Nanobody design against a Blastopirellula protein

The target is a carboxypeptidase regulatory-like domain-containing protein from Blastopirellula.

Target sequence: MGASGCNATSGPPTGVVQGQVTFDGKPVTNGDITFYSGELGSGISEALDADGKYVTQTPIRTGSYTVTILPPSQPPPEDPRQLIVRVVSKDIPAKYRDPKKSGLRIDVREGDNSFDIEMSE

Starting nanobody, numbered sequentially along the chain: QVQLVESGGGLVQAGGSLRLSCAASESIFRRYSIGWFRQAPGPEREFVATIDSRSFKKYYRNSVKGRFTISRDNAKNTVYLQMNNMKPEDTAVYYCAAFGQPEEGDYIPLYYWGQGTQVTVSS

Nothing here is measured at the bench: the structures are computed, and every outcome is a prediction.

Design 1. With Q101Y in place, the target is predicted to be engaged about as well as by the starting design. Q101, in CDR3, only grazes target Q74 and R86, while the larger tyrosine rests against target I84 and R86. Binder F47 gains packing and a backbone hydrogen bond with target E78, but binder Y59 loses its hydrogen bond to target S73. Gains and losses may cancel, and Q101 stays.

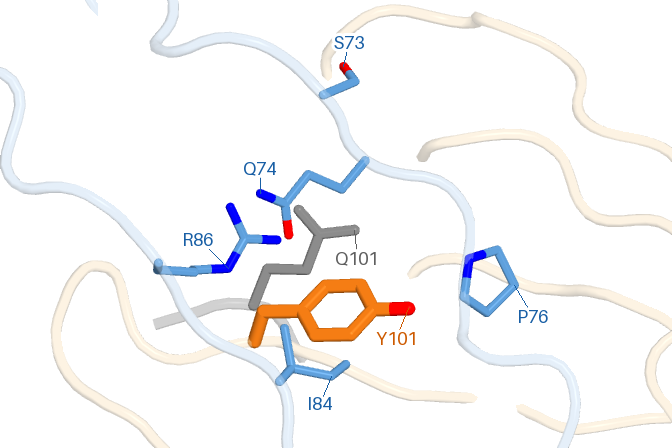
Q101Y near target Q74, I84 and R86, with the old side chain in gray, the new one in orange and target residues in blue. These views use one predicted model apiece and draw its polar contacts as dashes; the text follows the consensus of the predictions, so the two can differ.

Design 2. S55V and Y111R on the binder: predicted binding is far down versus the start. S55 in CDR2 hydrogen-bonds through its backbone to target S45, and Y111 in CDR3 lies against target P80. The variant cannot be placed reliably, so its contacts are unknown. Branched valine may crowd the serine's site, and arginine may cover a proline less well than an aromatic ring does. Neither swap is kept.

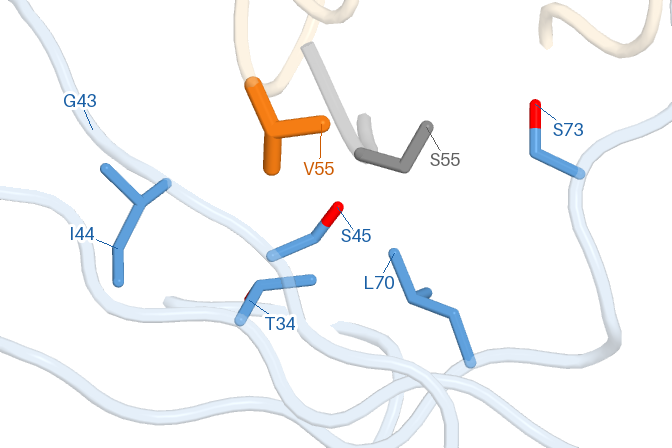
S55V among target T34, S45, L70 and S73.

Design 3. The binder receives F56K, E103W, G105Q and Y107K, and the predicted outcome for binding is a steep decline. Beforehand, F56 sits against target Y36 and G43, E103 forms a salt bridge with target R97, and G105 skims target I84 and R86. Y107 packs against that same pair and shares a backbone hydrogen bond with I84. No dependable arrangement emerges afterward. Trading aromatic packing for charged lysines is a plausible cause, though the swaps cannot be separated. All are dropped.

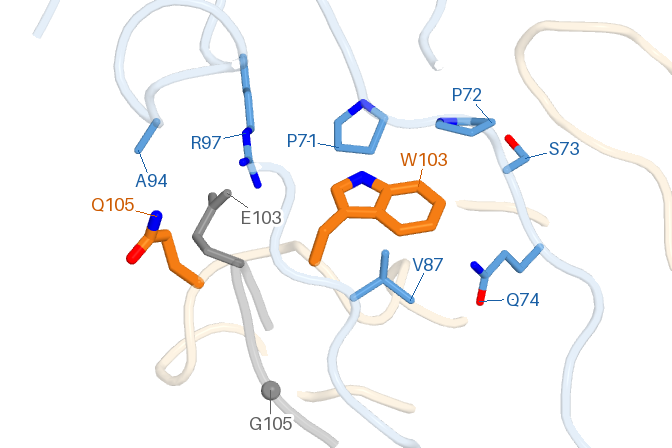
E103W and G105Q near target P71, S73, V87 and R97.

Design 4. The D52S, S55P, Y107F and Y111E mutant looks, in the prediction, like a long step backward. At the start, D52 only brushes target S73, while S55, Y107 and Y111 hold target S45, I84 and P80, respectively. The new complex is too uncertain to read. Proline removes a backbone NH and restricts CDR2, and glutamate puts a charge where a ring covered target P80. Either could outweigh the milder loss of the hydroxyl at 107. The starting design stands.

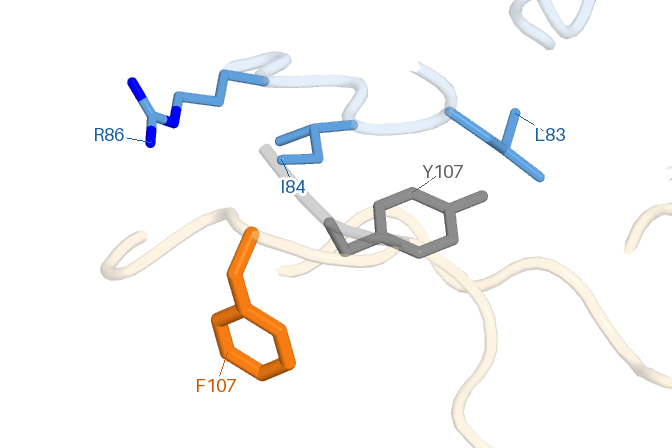
Y107F beside target L83, I84 and R86.

Design 5. What the F56R, Y59F, D106N and P109T variant does to predicted binding is reduce it sharply. Binder Y59 hydrogen-bonds to target S73 and lies along Q74 and P75. In CDR3, D106 contacts target L83 and V85 and bonds to the R86 backbone, while P109 rests on target I84. The variant has no trustworthy placement. Losing the Y59 hydroxyl may matter, as may a charge in place of the F56 ring beside target Y36. Nothing carries forward.

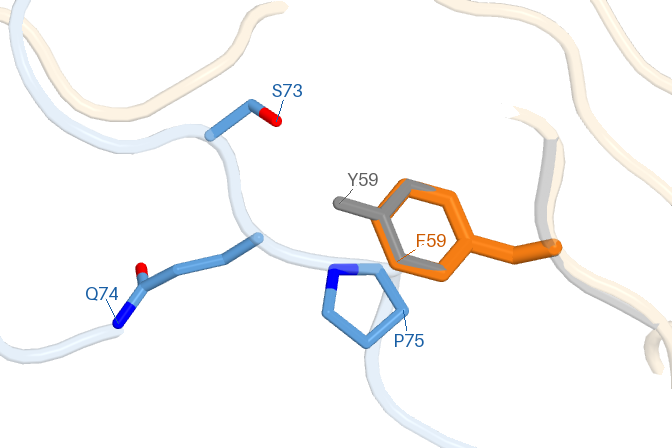
Y59F, overlaid on the earlier design's pose, with target S73, Q74 and P75.

Design 6. After Y59R, Q101K, E104D and Y111R, the predicted affinity for the target is much lower. Q101 and E104 begin with only glancing contacts, the latter with target V88, S89 and R97, whereas the tyrosines cover target P75 and P80. New contacts cannot be assigned with confidence. The lost ring-on-proline packing is a likely suspect, and Y111R also appears in design 2, though never alone. The set is discarded.

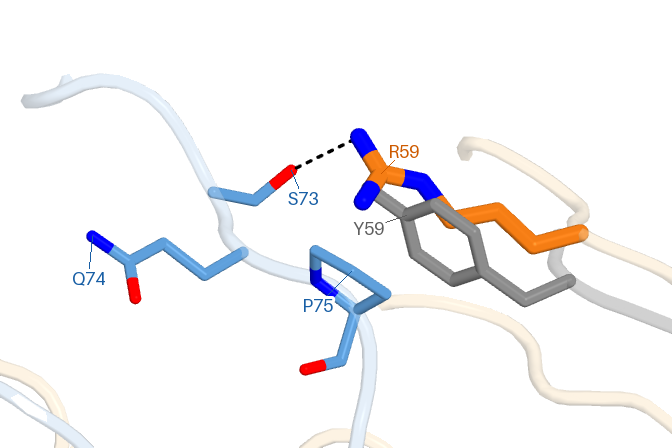
Y59R alongside target S73, Q74 and P75.

Design 7. With E103D in place, the target is predicted to be engaged better than by the starting design. Aspartate, one methylene shorter, keeps the salt bridge from CDR3 to target R97. It also packs against target P71 and hydrogen-bonds through its backbone to target R86, although binder I108 loses contact with target R81. The shorter acid seems to let the loop sit more snugly while preserving the charge pair. This becomes the best design so far.

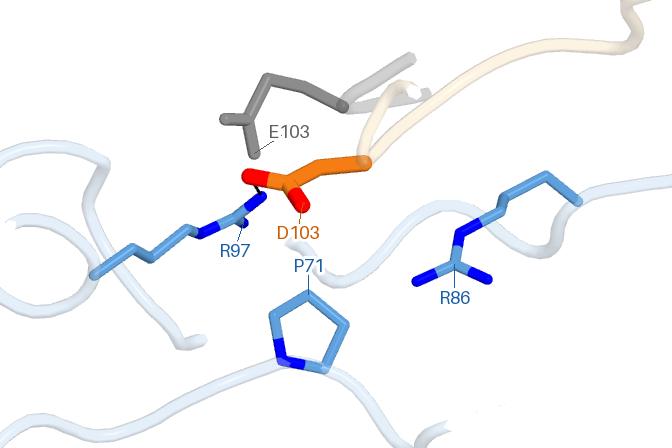
E103D with target P71, R86 and R97.

Design 8. S55I and Y107N on the binder: predicted binding is far down versus the best design so far. There, S55 hydrogen-bonds to both target S45 and S73, and Y107 lies across target I84 and R86. The variant finds no convincing position. Isoleucine brings bulk and no hydroxyl to a polar site, and asparagine offers far less packing surface than tyrosine. Either could explain the drop, and both are set aside.

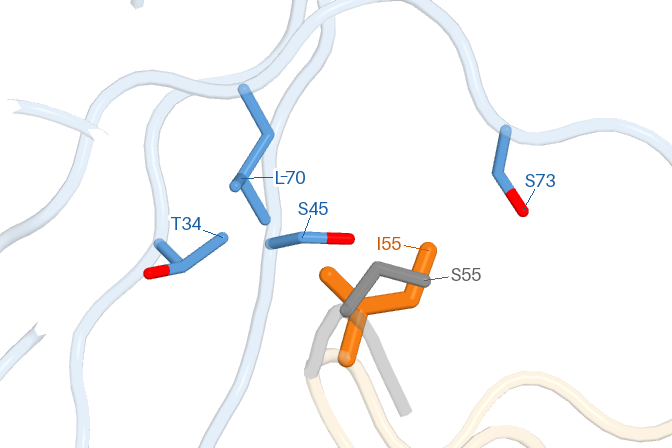
S55I near target T34, S45, L70 and S73.

Design 9. A swap is made in the binder, P102E, and the predicted outcome for binding is essentially no change. Position 102 in CDR3 hydrogen-bonds to target R86 through its backbone with either residue, which probably explains the tolerance. Elsewhere, binder I108 regains target R81, and binder N74 stops packing against target G41. P102 is retained.

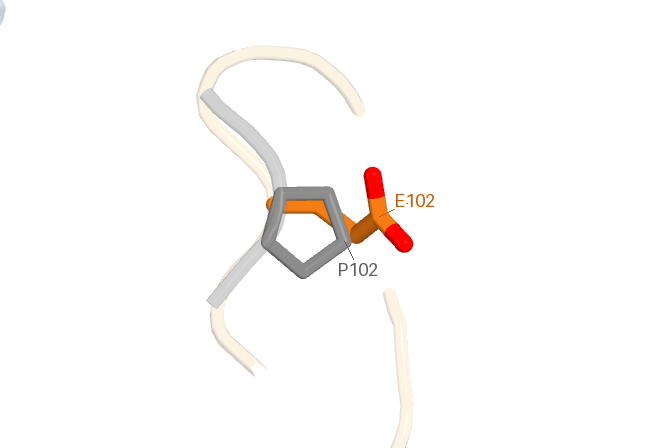
P102E, with no target residue close enough to be drawn.

Design 10. The F99L and P109A mutant looks like a step backward in predicted binding. F99 lies against target P76 and P109 against target I84. Afterward, leucine makes no lasting contact and alanine only grazes target Q82. Binder P102 also loses its bond to target R86, and binder D103 loses both target P71 and R97. The smaller side chains may leave much of CDR3 poorly supported. Neither is kept.

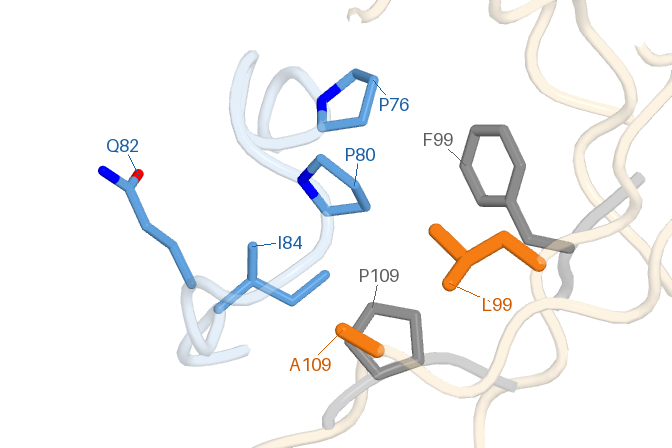
F99L and P109A with target P76, P80, Q82 and I84.

Design 11. What the D103Y and P109L variant does to predicted binding, relative to the best design so far, is reduce it greatly. The binder shifts on the target. Y103 lies against target R97, D98 and P99, giving up the salt bridge and the contacts with P71 and R86, while L109 scarcely reaches target I84 and V85. Binder P102 loses its bond to target R86, and binder E104 loses target V88 and R97. New packing by binder E44 and I108 apparently cannot compensate. Either swap could drive the shift, and both are dropped.

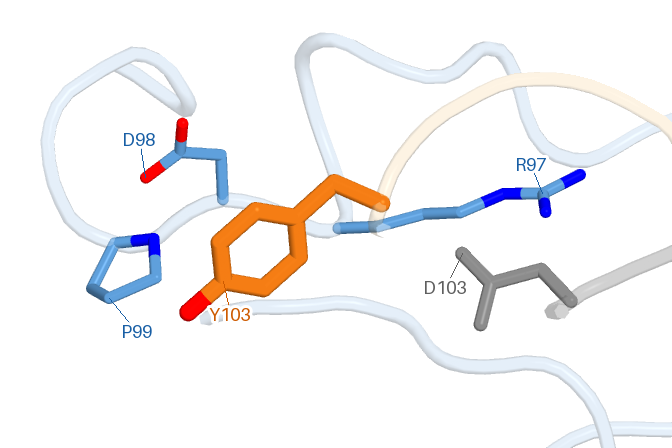
D103Y with target R97, D98 and P99, the old binder overlaid on the variant's pose.

Design 12. After R54K, S55K, Y59A and D103F, the expected affinity is far lower. Before the swaps, R54 rests on target L70, S55 bonds to target S45 and S73, and Y59 covers target S73 through P75. No reliable complex results. Alanine removes that covering ring, lysine may overfill the serine's site, and phenylalanine cannot form a salt bridge with target R97. Their separate effects are unknown, and design 7 remains the best design so far.

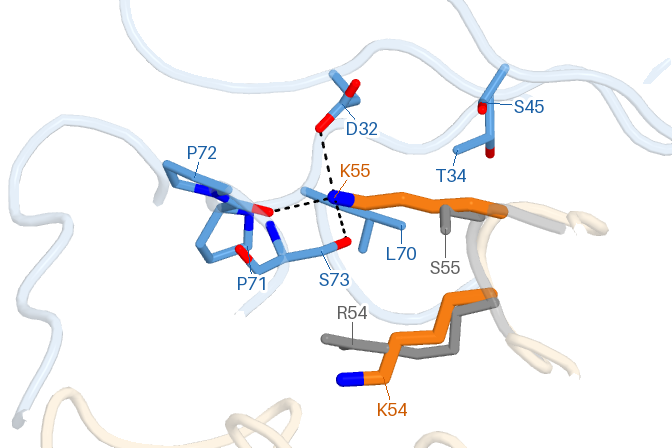
R54K and S55K near target D32, S45, L70 and S73.

Design 13. With D103W in place, the target is predicted to be engaged about as well as by the best design so far. The salt bridge to target R97 and the bond to R86 disappear, but the broad indole spreads over target L70, P71, P72, S73 and V87, with a hydrogen bond to the P72 backbone. Binder P102 exchanges its bond to target R86 for one to V87, and binder E104 loses its own salt bridge to target R97. Packing appears to make up for the lost charge pairs, so bulk at 103 is unlikely to explain designs 3, 11 and 12 by itself. D103 stays.

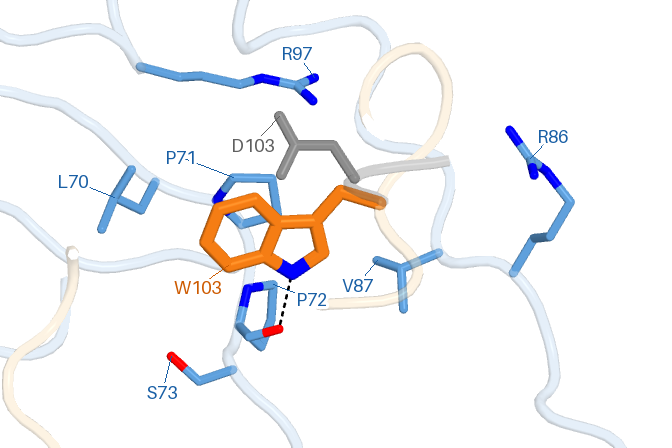
D103W among target L70, P71, P72, S73, V87 and R97.

Design 14. R30S, G100D, D106T and I108R on the binder: predicted binding is up versus the best design so far. Positions 30, in CDR1, and 100, in CDR3, have no consistent target contact before or after. T106 keeps the packing against target L83 and V85 without placing a charge beside them. R108 still touches target L83 and adds a hydrogen bond to the R81 backbone. Binder Y59 and G105 gain bonds to the backbone of target Q74 and R86, respectively. The contacts point toward 106 and 108, but no swap is isolated. All four carry forward.

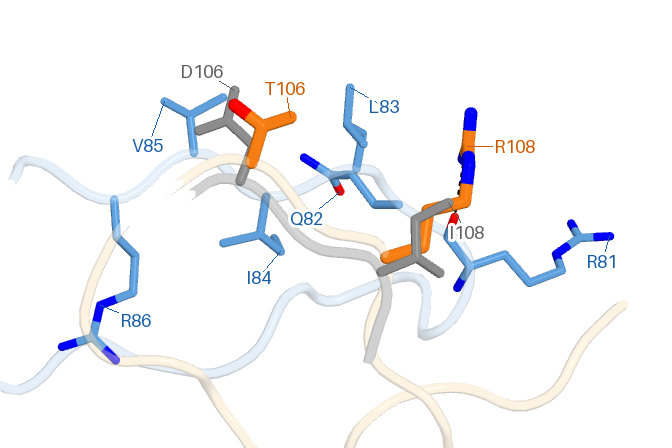
D106T and I108R along target R81 through R86.

Design 15. The binder receives S53V and T106V, and the predicted outcome for binding is an improvement. Position 53 in CDR2 has no stable target contact as either residue. V106 meets target L83 and V85 just as threonine does, with a methyl in place of the hydroxyl, which should suit these nonpolar neighbors. Binder D52 gains a hydrogen bond to target S73, and binder P109 reaches target P77. V53 may help indirectly by shaping CDR2, so the credit cannot be divided. Both swaps are kept.

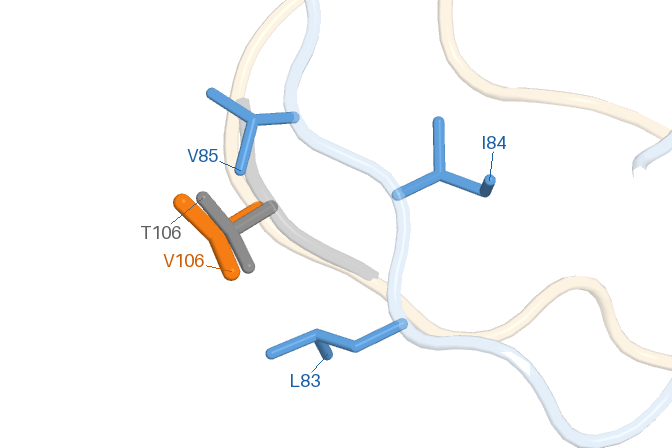
T106V beside target L83, I84 and V85.

Design 15 is the best overall, carrying R30S, S53V, G100D, E103D, D106V and I108R relative to the start. Its predicted binding is far better than the starting design's, and its interface is modelled with moderate confidence.

Final sequence: QVQLVESGGGLVQAGGSLRLSCAASESIFSRYSIGWFRQAPGPEREFVATIDVRSFKKYYRNSVKGRFTISRDNAKNTVYLQMNNMKPEDTAVYYCAAFDQPDEGVYRPLYYWGQGTQVTVSS

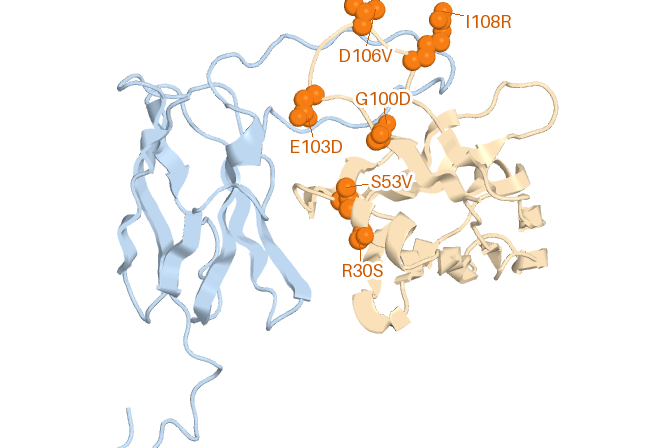
The whole final complex, with the target in pale blue, the binder in pale orange and side chains that differ from the start as orange spheres.

The predictions favor a binder that follows the target's proline-rich loop from P71 to S89, covering nonpolar side chains and hydrogen-bonding to the backbone. In CDR3, that means aromatic rings at 99, 107 and 111 against target P76, I84 and P80, with proline at 109. A small uncharged residue at 106, here valine, and arginine at 108 appear to suit target R81 to V85, though both arrive with other swaps. At binder 103, aspartate is preferred to glutamate and tryptophan does about as well as aspartate; both reach target P71. Binder 101 and 102 tolerate the swaps tried without gain.

In CDR2, the predictions favor keeping small, polar S55 beside target S45 and S73, F56 against target Y36, and Y59 along target S73 to P75. Binder framework residues E44 and R61 keep their salt bridges to target R81 and E78 but go untested. The changes to avoid are charges in place of the interface aromatics, bulk or proline at binder 55, and replacement of binder P109. Each of these warnings comes from combined swaps, so the cost of any single one remains an inference.